The surface this binder covers is a mostly helical stretch of a patatin family protein from Limosilactobacillus, rich in hydrophobic side chains and charged at one end. The target sequence may represent just one domain, and its partner is a 90-residue minibinder.

Target: MTKSNDKIQKEIKELRSDFYIYSSLIILTIAGFCLRNMIPWSWLKAIINFLFIGSVFELGRSIDKYLKLRKQLK

Starting binder: DEEEEDEAMIEELKSLIAILEKKLAKLKSDGSLSRSEKKEFALAAIALLILAAAVENNPNPELHKKFEELGKKMLKVIAEIAEQIAAANQ

Computed backbone of the complex, before any changes:
């Protein structure tokens, strides 16, 4: 039982790191969208779009996994 | 000294592209990326955005030209990664 809870607690810590990383990407890509007219490189605009979609998807997966793990801690 | 800073920016971009190419190769081989590999990709993406801001503020036209060439290469790598992830999720 203790090992199972330790593994869950370790996973929650890893999800916290994921939250920071993907939230940072979302914020940066939103800033990129807001400053779109000031960006001269079309390739960078495309990259920003890929990163926004990917980071939103990964953050959503992380939130779902977090909620499932919290149920197991009961 | 300023030329060394400009060359350092180009080398950083090349390093980021190399990281993404490794992630693409792993994705093609295994069909997925691990949590740590996805974090490395995300961190490389953050570094790219910071580097692009630095290049935008640098007046050197040769730096902008080289950055454009390497940036188009990076876009191709990222687009291929997105295609592989989409195929894996079908």
């Amino acid at each position: 039982m203790t090992k199972s809870n330790d593994k869950i607690q370790k996973e929650i810590k890893e999800l916290r790191s994921d939250f920071y990383i993907y939230s940072s990407l979302i914020i940066l890509t939103i800033a990129g969208f807001c400053l779109r007219n000031m960006i001269p490189w079309s390739w960078l605009k495309a990259i920003i779009n890929f990163l926004f979609i990917g980071s939103v998807f990964e953050l959503g997966r992380s939130i779902d996994k977090y909620l499932k793990l919290r149920k197991q801690l009961k | 000294d300023e030329e060394e800073e400009d060359e350092a920016m180009i080398e950083e971009l090349k390093s980021l592209i190399a990281i993404l190419e490794k992630k693409l190769a792993k994705l093609k081989s295994d069909g997925s990326l691990s949590r740590s590999e996805k974090k490395e990709f995300a961190l490389a993406a953050i570094a790219l955005l910071i580097l692009a801001a630095a290049v935008e503020n640098n007046p050197n036209p040769e730096l902008h030209k080289k950055f454009e060439e390497l940036g188009k290469k990076m876009l191709k790598v990222i687009a291929e990664i997105a295609e592989q992830i989409a195929a894996a999720n079908q």

At the outset, the binder's second helix runs from the target's Asp18 and Glu58, past Leu25 and Leu28, to Trp41, while its third helix covers the target's Trp43, Ile47 and Phe50. Every structure and outcome here is computed, and none is measured at the bench.

Judge the binder mutant with glutamate in place of Leu43: does binding to the target drop?

Prediction: No, it holds about steady. Leucine rests against the target's Ile21, which glutamate only grazes, and the binder's Ala42 and Ala45 lose their packing too. These contacts seem to matter little, and the starting design remains the running best.

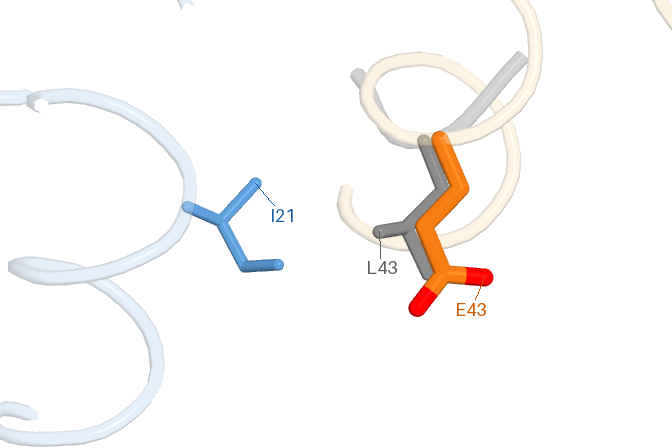
Glutamate in place of Leu43 beside the target's Ile21, with the old side chain gray, the new one orange and target residues blue. In every panel, a dashed line is a polar contact in that particular model; a bond that most other predictions lack is treated as absent in the text.

Aspartate in place of Glu68: keep or toss?

Prediction: Keep; modelled binding improves. Both acids lie against the target's Trp41, but aspartate also forms a hydrogen bond to its Trp43. The shorter side chain probably positions the carboxylate better for that bond. Asp68 joins the running best.

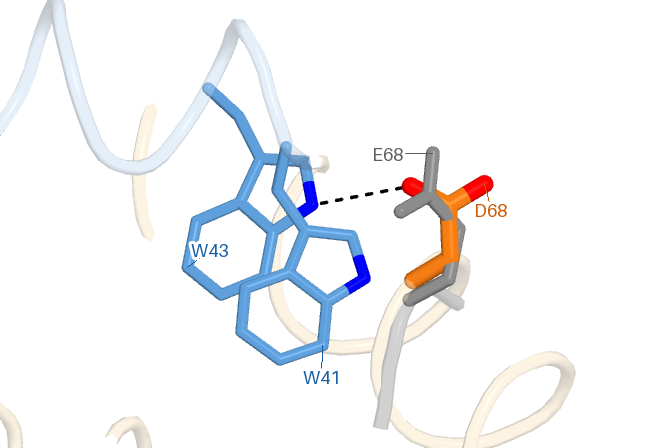
Aspartate in place of Glu68, with the target's Trp41 and Trp43.

Suppose the binder has glycine in place of Ala45. What happens to its binding?

Prediction: It likely improves. Alanine's methyl group meets the target's Leu25 and Leu51, which glycine hardly reaches. However, binder Phe41 now meets target Phe50 and binder Leu48 meets target Leu44, while the binder's Lys38 and Leu75 give up some packing. Removing the methyl may let the helices settle together differently. Gly45 is carried forward.

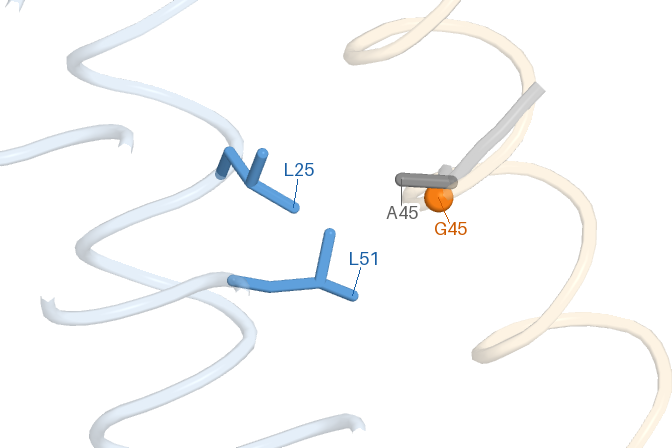
Glycine in place of Ala45, with the target's Leu25 and Leu51.

Could you tell me whether phenylalanine in place of Leu49 is likely to hurt the interaction?

Prediction: Yes, it likely does. The ring keeps leucine's contacts with the target's Leu28 and Ile48 and adds Thr29. Elsewhere, target Phe50 trades the binder's Phe41 for Leu75, suggesting that the extra bulk shifts the fit. Leu49 stays.

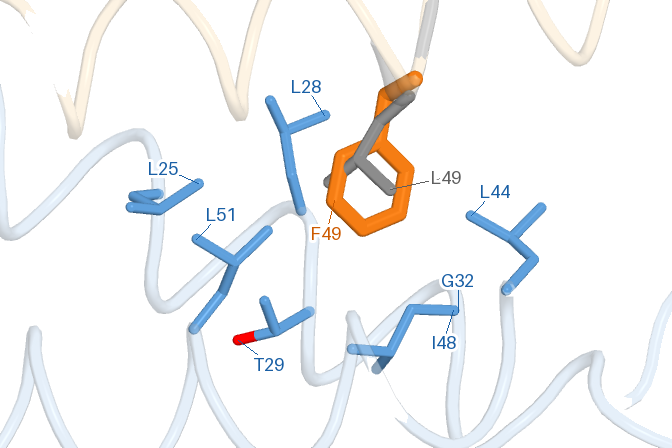
Phenylalanine in place of Leu49, among target residues including Leu28, Thr29 and Ile48.

Judge the mutant with histidine in place of Phe41 and lysine in place of Leu48: does binding drop?

Prediction: Yes, it is expected to drop steeply. In the running best, Phe41 touches the target's Phe50, and Leu48 its Leu44 and Ile47. The mutant cannot be placed reliably on the target, so its contacts are unknown. Burying lysine's charge is a plausible cost, but histidine may contribute, and neither is kept.

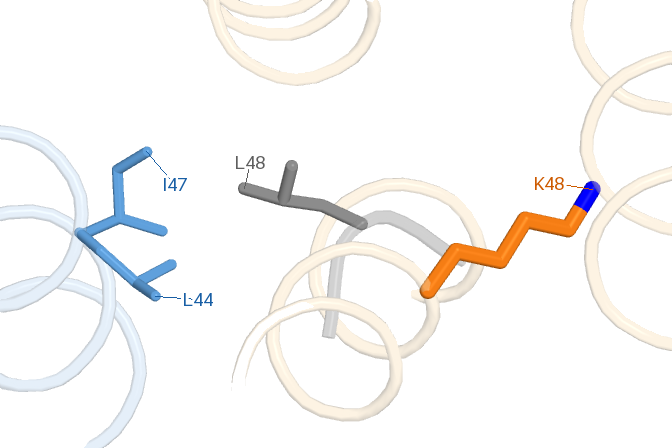
Lysine in place of Leu48, with the target's Leu44 and Ile47.

Valine in place of Ile46 and aspartate in place of Glu56: keep or toss?

Prediction: Toss; computed binding worsens. Isoleucine spans the target's Leu25 and Leu28, whereas the smaller valine holds only Leu28. Aspartate settles against target Trp41, which glutamate merely brushes. Thinner hydrophobic cover may outweigh that gain, though the two effects cannot be separated.

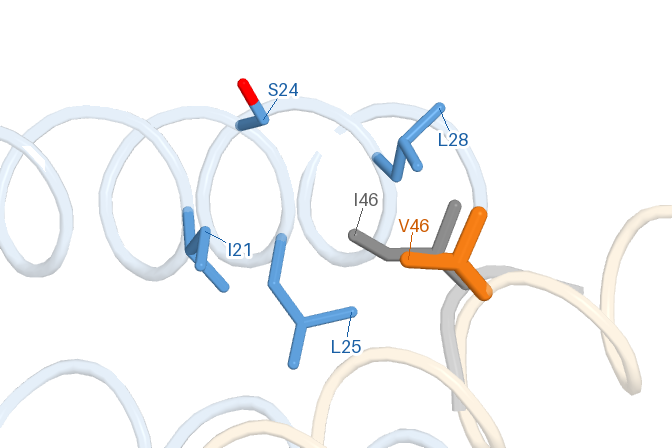
Valine in place of Ile46, with the target's Ile21, Ser24, Leu25 and Leu28.

Suppose we put threonine in place of Ala42 and glutamine in place of Glu56. What happens to binding?

Prediction: It probably weakens. Threonine adds the target's Ile21 and Leu25 to alanine's contact with Tyr22, and glutamine hydrogen-bonds to the backbone of target Met38 and leans on Trp41. Binder Arg35 loses its packing against target Asp18. These changes, mostly gains, do not readily explain the decline, and the running best stands.

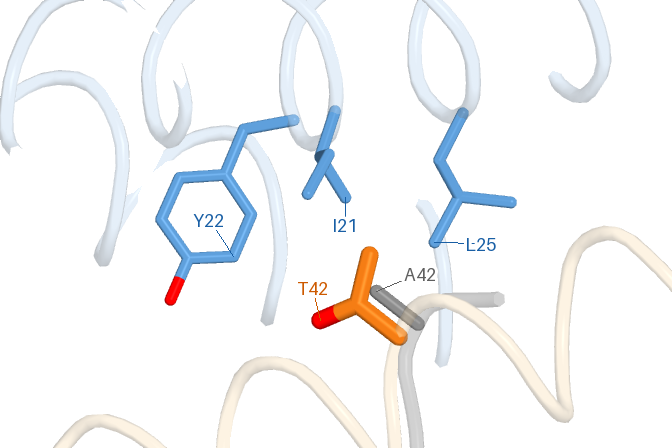
Threonine in place of Ala42, with the target's Ile21, Tyr22 and Leu25.

Would you say that arginine in place of both Ile46 and Ala82 is likely to hurt the interaction?

Prediction: Yes, it likely hurts. Arg46 still lies along the target's Leu25 and Leu28 and gains a hydrogen bond to Ser24. Arg82 gives up alanine's contact with target Phe50 and only skims Asn49, while packing rearranges elsewhere. Charges beside such oily surfaces may cost more than the hydrogen bond repays. Neither arginine is retained.

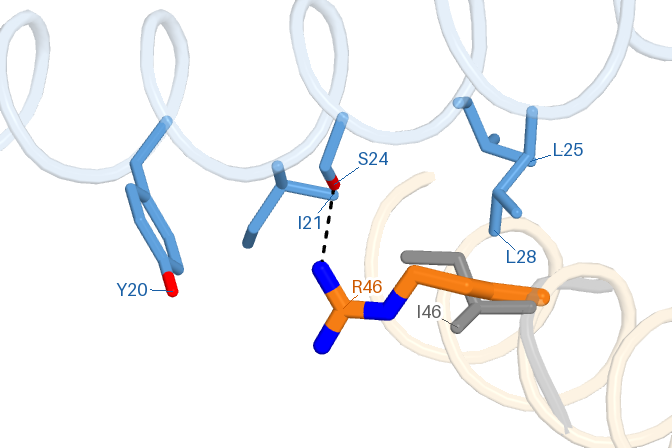
Arginine in place of Ile46, near target residues including Ser24, Leu25 and Leu28.

Judge the mutant with isoleucine in place of both Lys39 and Gly71: does binding drop?

Prediction: Yes, modelled binding falls sharply. Lys39 forms a salt bridge with the target's Asp18 and touches Ile21, while Gly71 sits just within reach of the target's Trp43 and Ile47. No trustworthy arrangement emerges for the mutant, which is set aside. Losing the charge pair, crowding the space at glycine, or both could be responsible.

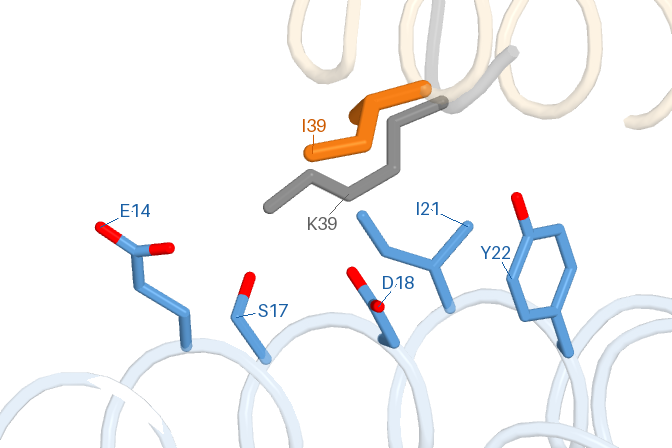
Isoleucine in place of Lys39, laid onto the running best's pose near the target's Ser17, Asp18 and Ile21.

Tyrosine in place of Phe41 and methionine in place of Leu75: keep or toss?

Prediction: Toss; binding is expected to worsen. Tyrosine loses phenylalanine's contact with target Phe50 and finds no lasting partner. Methionine keeps leucine's contacts with the target's Trp43, Ala46 and Ile47 and reaches Phe50 as well. A flexible chain may be a poorer neighbour for that ring, but either substitution could carry the cost.

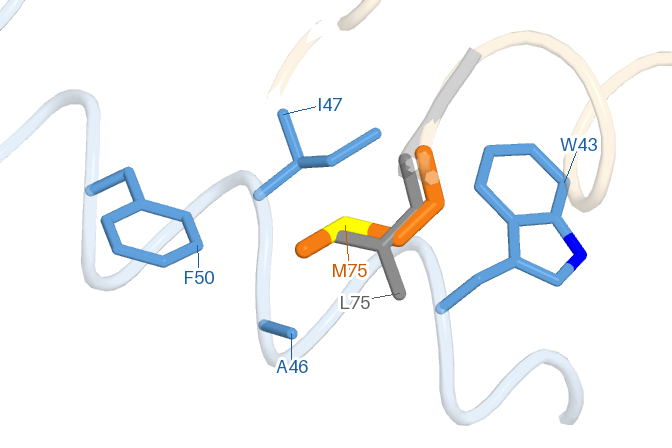
Methionine in place of Leu75, with the target's Trp43, Ala46, Ile47 and Phe50.

Suppose the binder carries threonine in place of Lys39 and valine in place of Phe67. What becomes of its binding?

Prediction: It probably weakens. Threonine hydrogen-bonds to target Asp18 but lacks lysine's salt bridge and its contact with Ile21. Binder Arg35 also loses its salt bridge to target Glu11. Valine still touches the target's Trp41 and Trp43, with less surface to offer than phenylalanine. Reduced charge pairing and the missing ring may both matter, and the running best is unchanged.

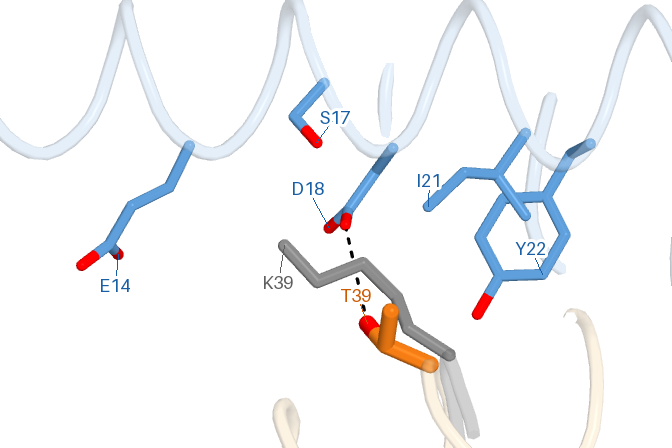
Threonine in place of Lys39, near target residues including Asp18 and Ile21.

Could you say whether arginine in place of Lys38, with leucine in place of Glu56, is likely to hurt the interaction?

Prediction: No, it should actually help. Arginine preserves lysine's salt bridge to target Glu58 and likewise sits near the target's positive Arg61. Leucine nestles against the target's Pro40 and Trp41, which glutamate scarcely touches, although binder Arg35 loses some contacts. A nonpolar side chain plausibly suits those rings, but the credit belongs to the pair, and both enter the running best.

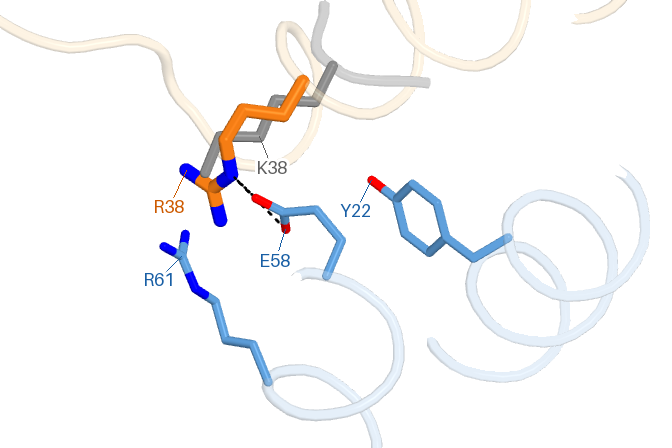
Arginine in place of Lys38, with the target's Tyr22, Glu58 and Arg61.

Judge the mutant with serine in place of Asp1 and methionine in place of Leu13: does binding drop?

Prediction: No, computed binding climbs. Neither aspartate nor serine at position 1 holds a contact with the target, and nor does Leu13. Methionine reaches from the first helix to target Trp43, which binder Lys72 releases. That longer hydrophobic reach may help, though it is not tested alone. Both substitutions are carried forward.

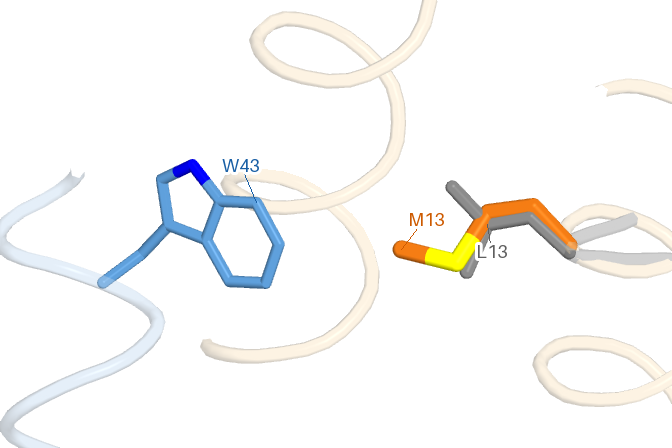
Methionine in place of Leu13, with the target's Trp43.

Valine in place of Arg38 and arginine in place of Ile78: keep or toss?

Prediction: Toss; modelled binding is far worse. Valine touches target Glu58 but cannot replace the salt bridge. Arg78 retains isoleucine's contact with target Phe50 but loses Ile47, as do the binder's Leu48 and Leu75. The mutant appears to damage the charged and hydrophobic regions at once.

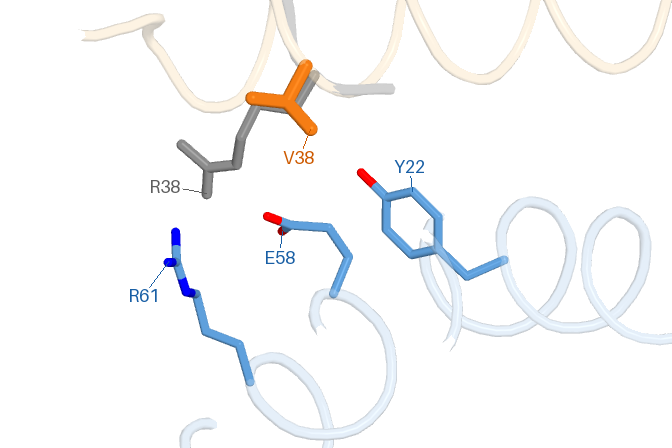
Valine in place of Arg38, with the target's Tyr22, Glu58 and Arg61.

Suppose we introduce valine in place of Phe41 and methionine in place of Ile46. What happens to binding?

Prediction: Probably little change at all. Valine loses touch with target Phe50, but the binder's Leu75 and Ala79 take up that ring. Methionine keeps isoleucine's contacts with the target's Leu25 and Leu28 and adds Ile21, while binder Leu49 slips off Leu28. Gains and losses may cancel, and the running best stays as it is.

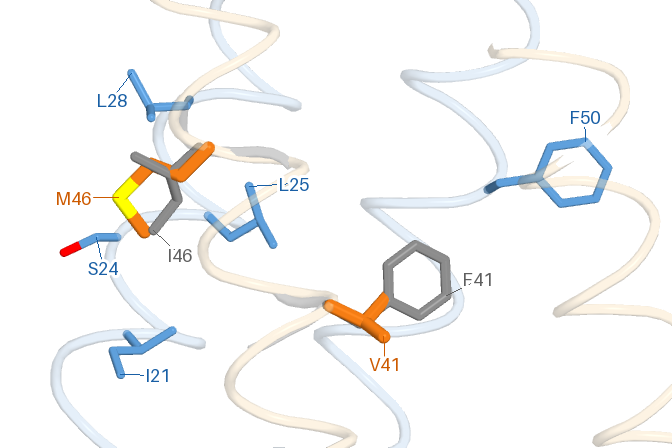
Methionine in place of Ile46 and valine in place of Phe41, with the target's Ile21, Ser24, Leu25, Leu28 and Phe50.

Would you tell me whether tryptophan in place of Ala52, with methionine in place of Val55, is likely to hurt the interaction?

Prediction: Yes, it likely does. Alanine only brushes the target's Trp41 and Leu44, whereas tryptophan presses against its Leu35, Ile39 and Leu44. But methionine loosens valine's hold on target Trp41, and binder Leu56 moves from the target's Pro40 and Trp41 to Met38. The added bulk may disturb the fit around this loop, and neither substitution is kept.

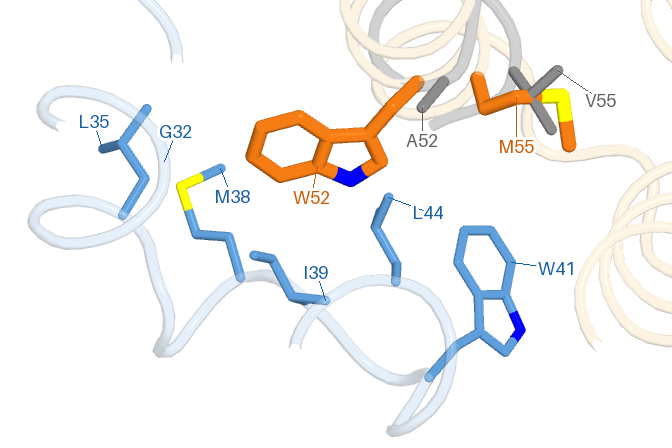
Tryptophan in place of Ala52 and methionine in place of Val55, near target residues including Leu35, Ile39, Trp41 and Leu44.

The best design overall carries Ser1, Met13, Arg38, Gly45, Leu56 and Asp68. It is predicted to bind far better than the start, with a confidently modelled interface.

Final binder: SEEEEDEAMIEEMKSLIAILEKKLAKLKSDGSLSRSERKEFALAGIALLILAAAVLNNPNPELHKKFDELGKKMLKVIAEIAEQIAAANQ

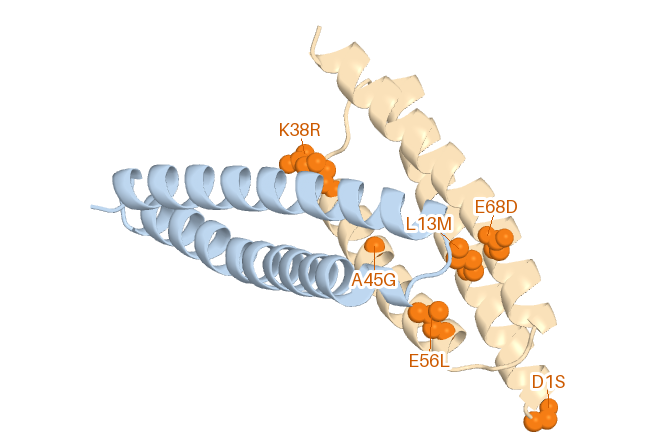
The whole final complex, with the target pale blue, the binder pale orange and side chains that differ from the start as orange spheres.

So what does this target want from a binder? At the charged end, the predictions favor long, positive side chains, with binder Arg35 and Lys39 pairing with target Asp18, and binder Arg38 with target Glu58. Through the middle they favor moderately sized hydrophobic residues at binder positions 46, 48, 49, 75 and 78, covering the target's Leu25, Leu28, Ile47 and Phe50, and glycine over alanine at 45. Around the target's Pro40, Trp41 and Trp43, the favored binder offers nonpolar Met13, Val55, Leu56 and Phe67, plus a hydrogen bond from Asp68.

Much of this evidence comes from paired substitutions, but the predictions argue against removing the positive charges at binder positions 38 and 39, placing charges at 46, 48 or 78, and fitting large rings at 49 or 52. They favor side chains that preserve their neighbours' fit, since touching more of the target is not enough by itself.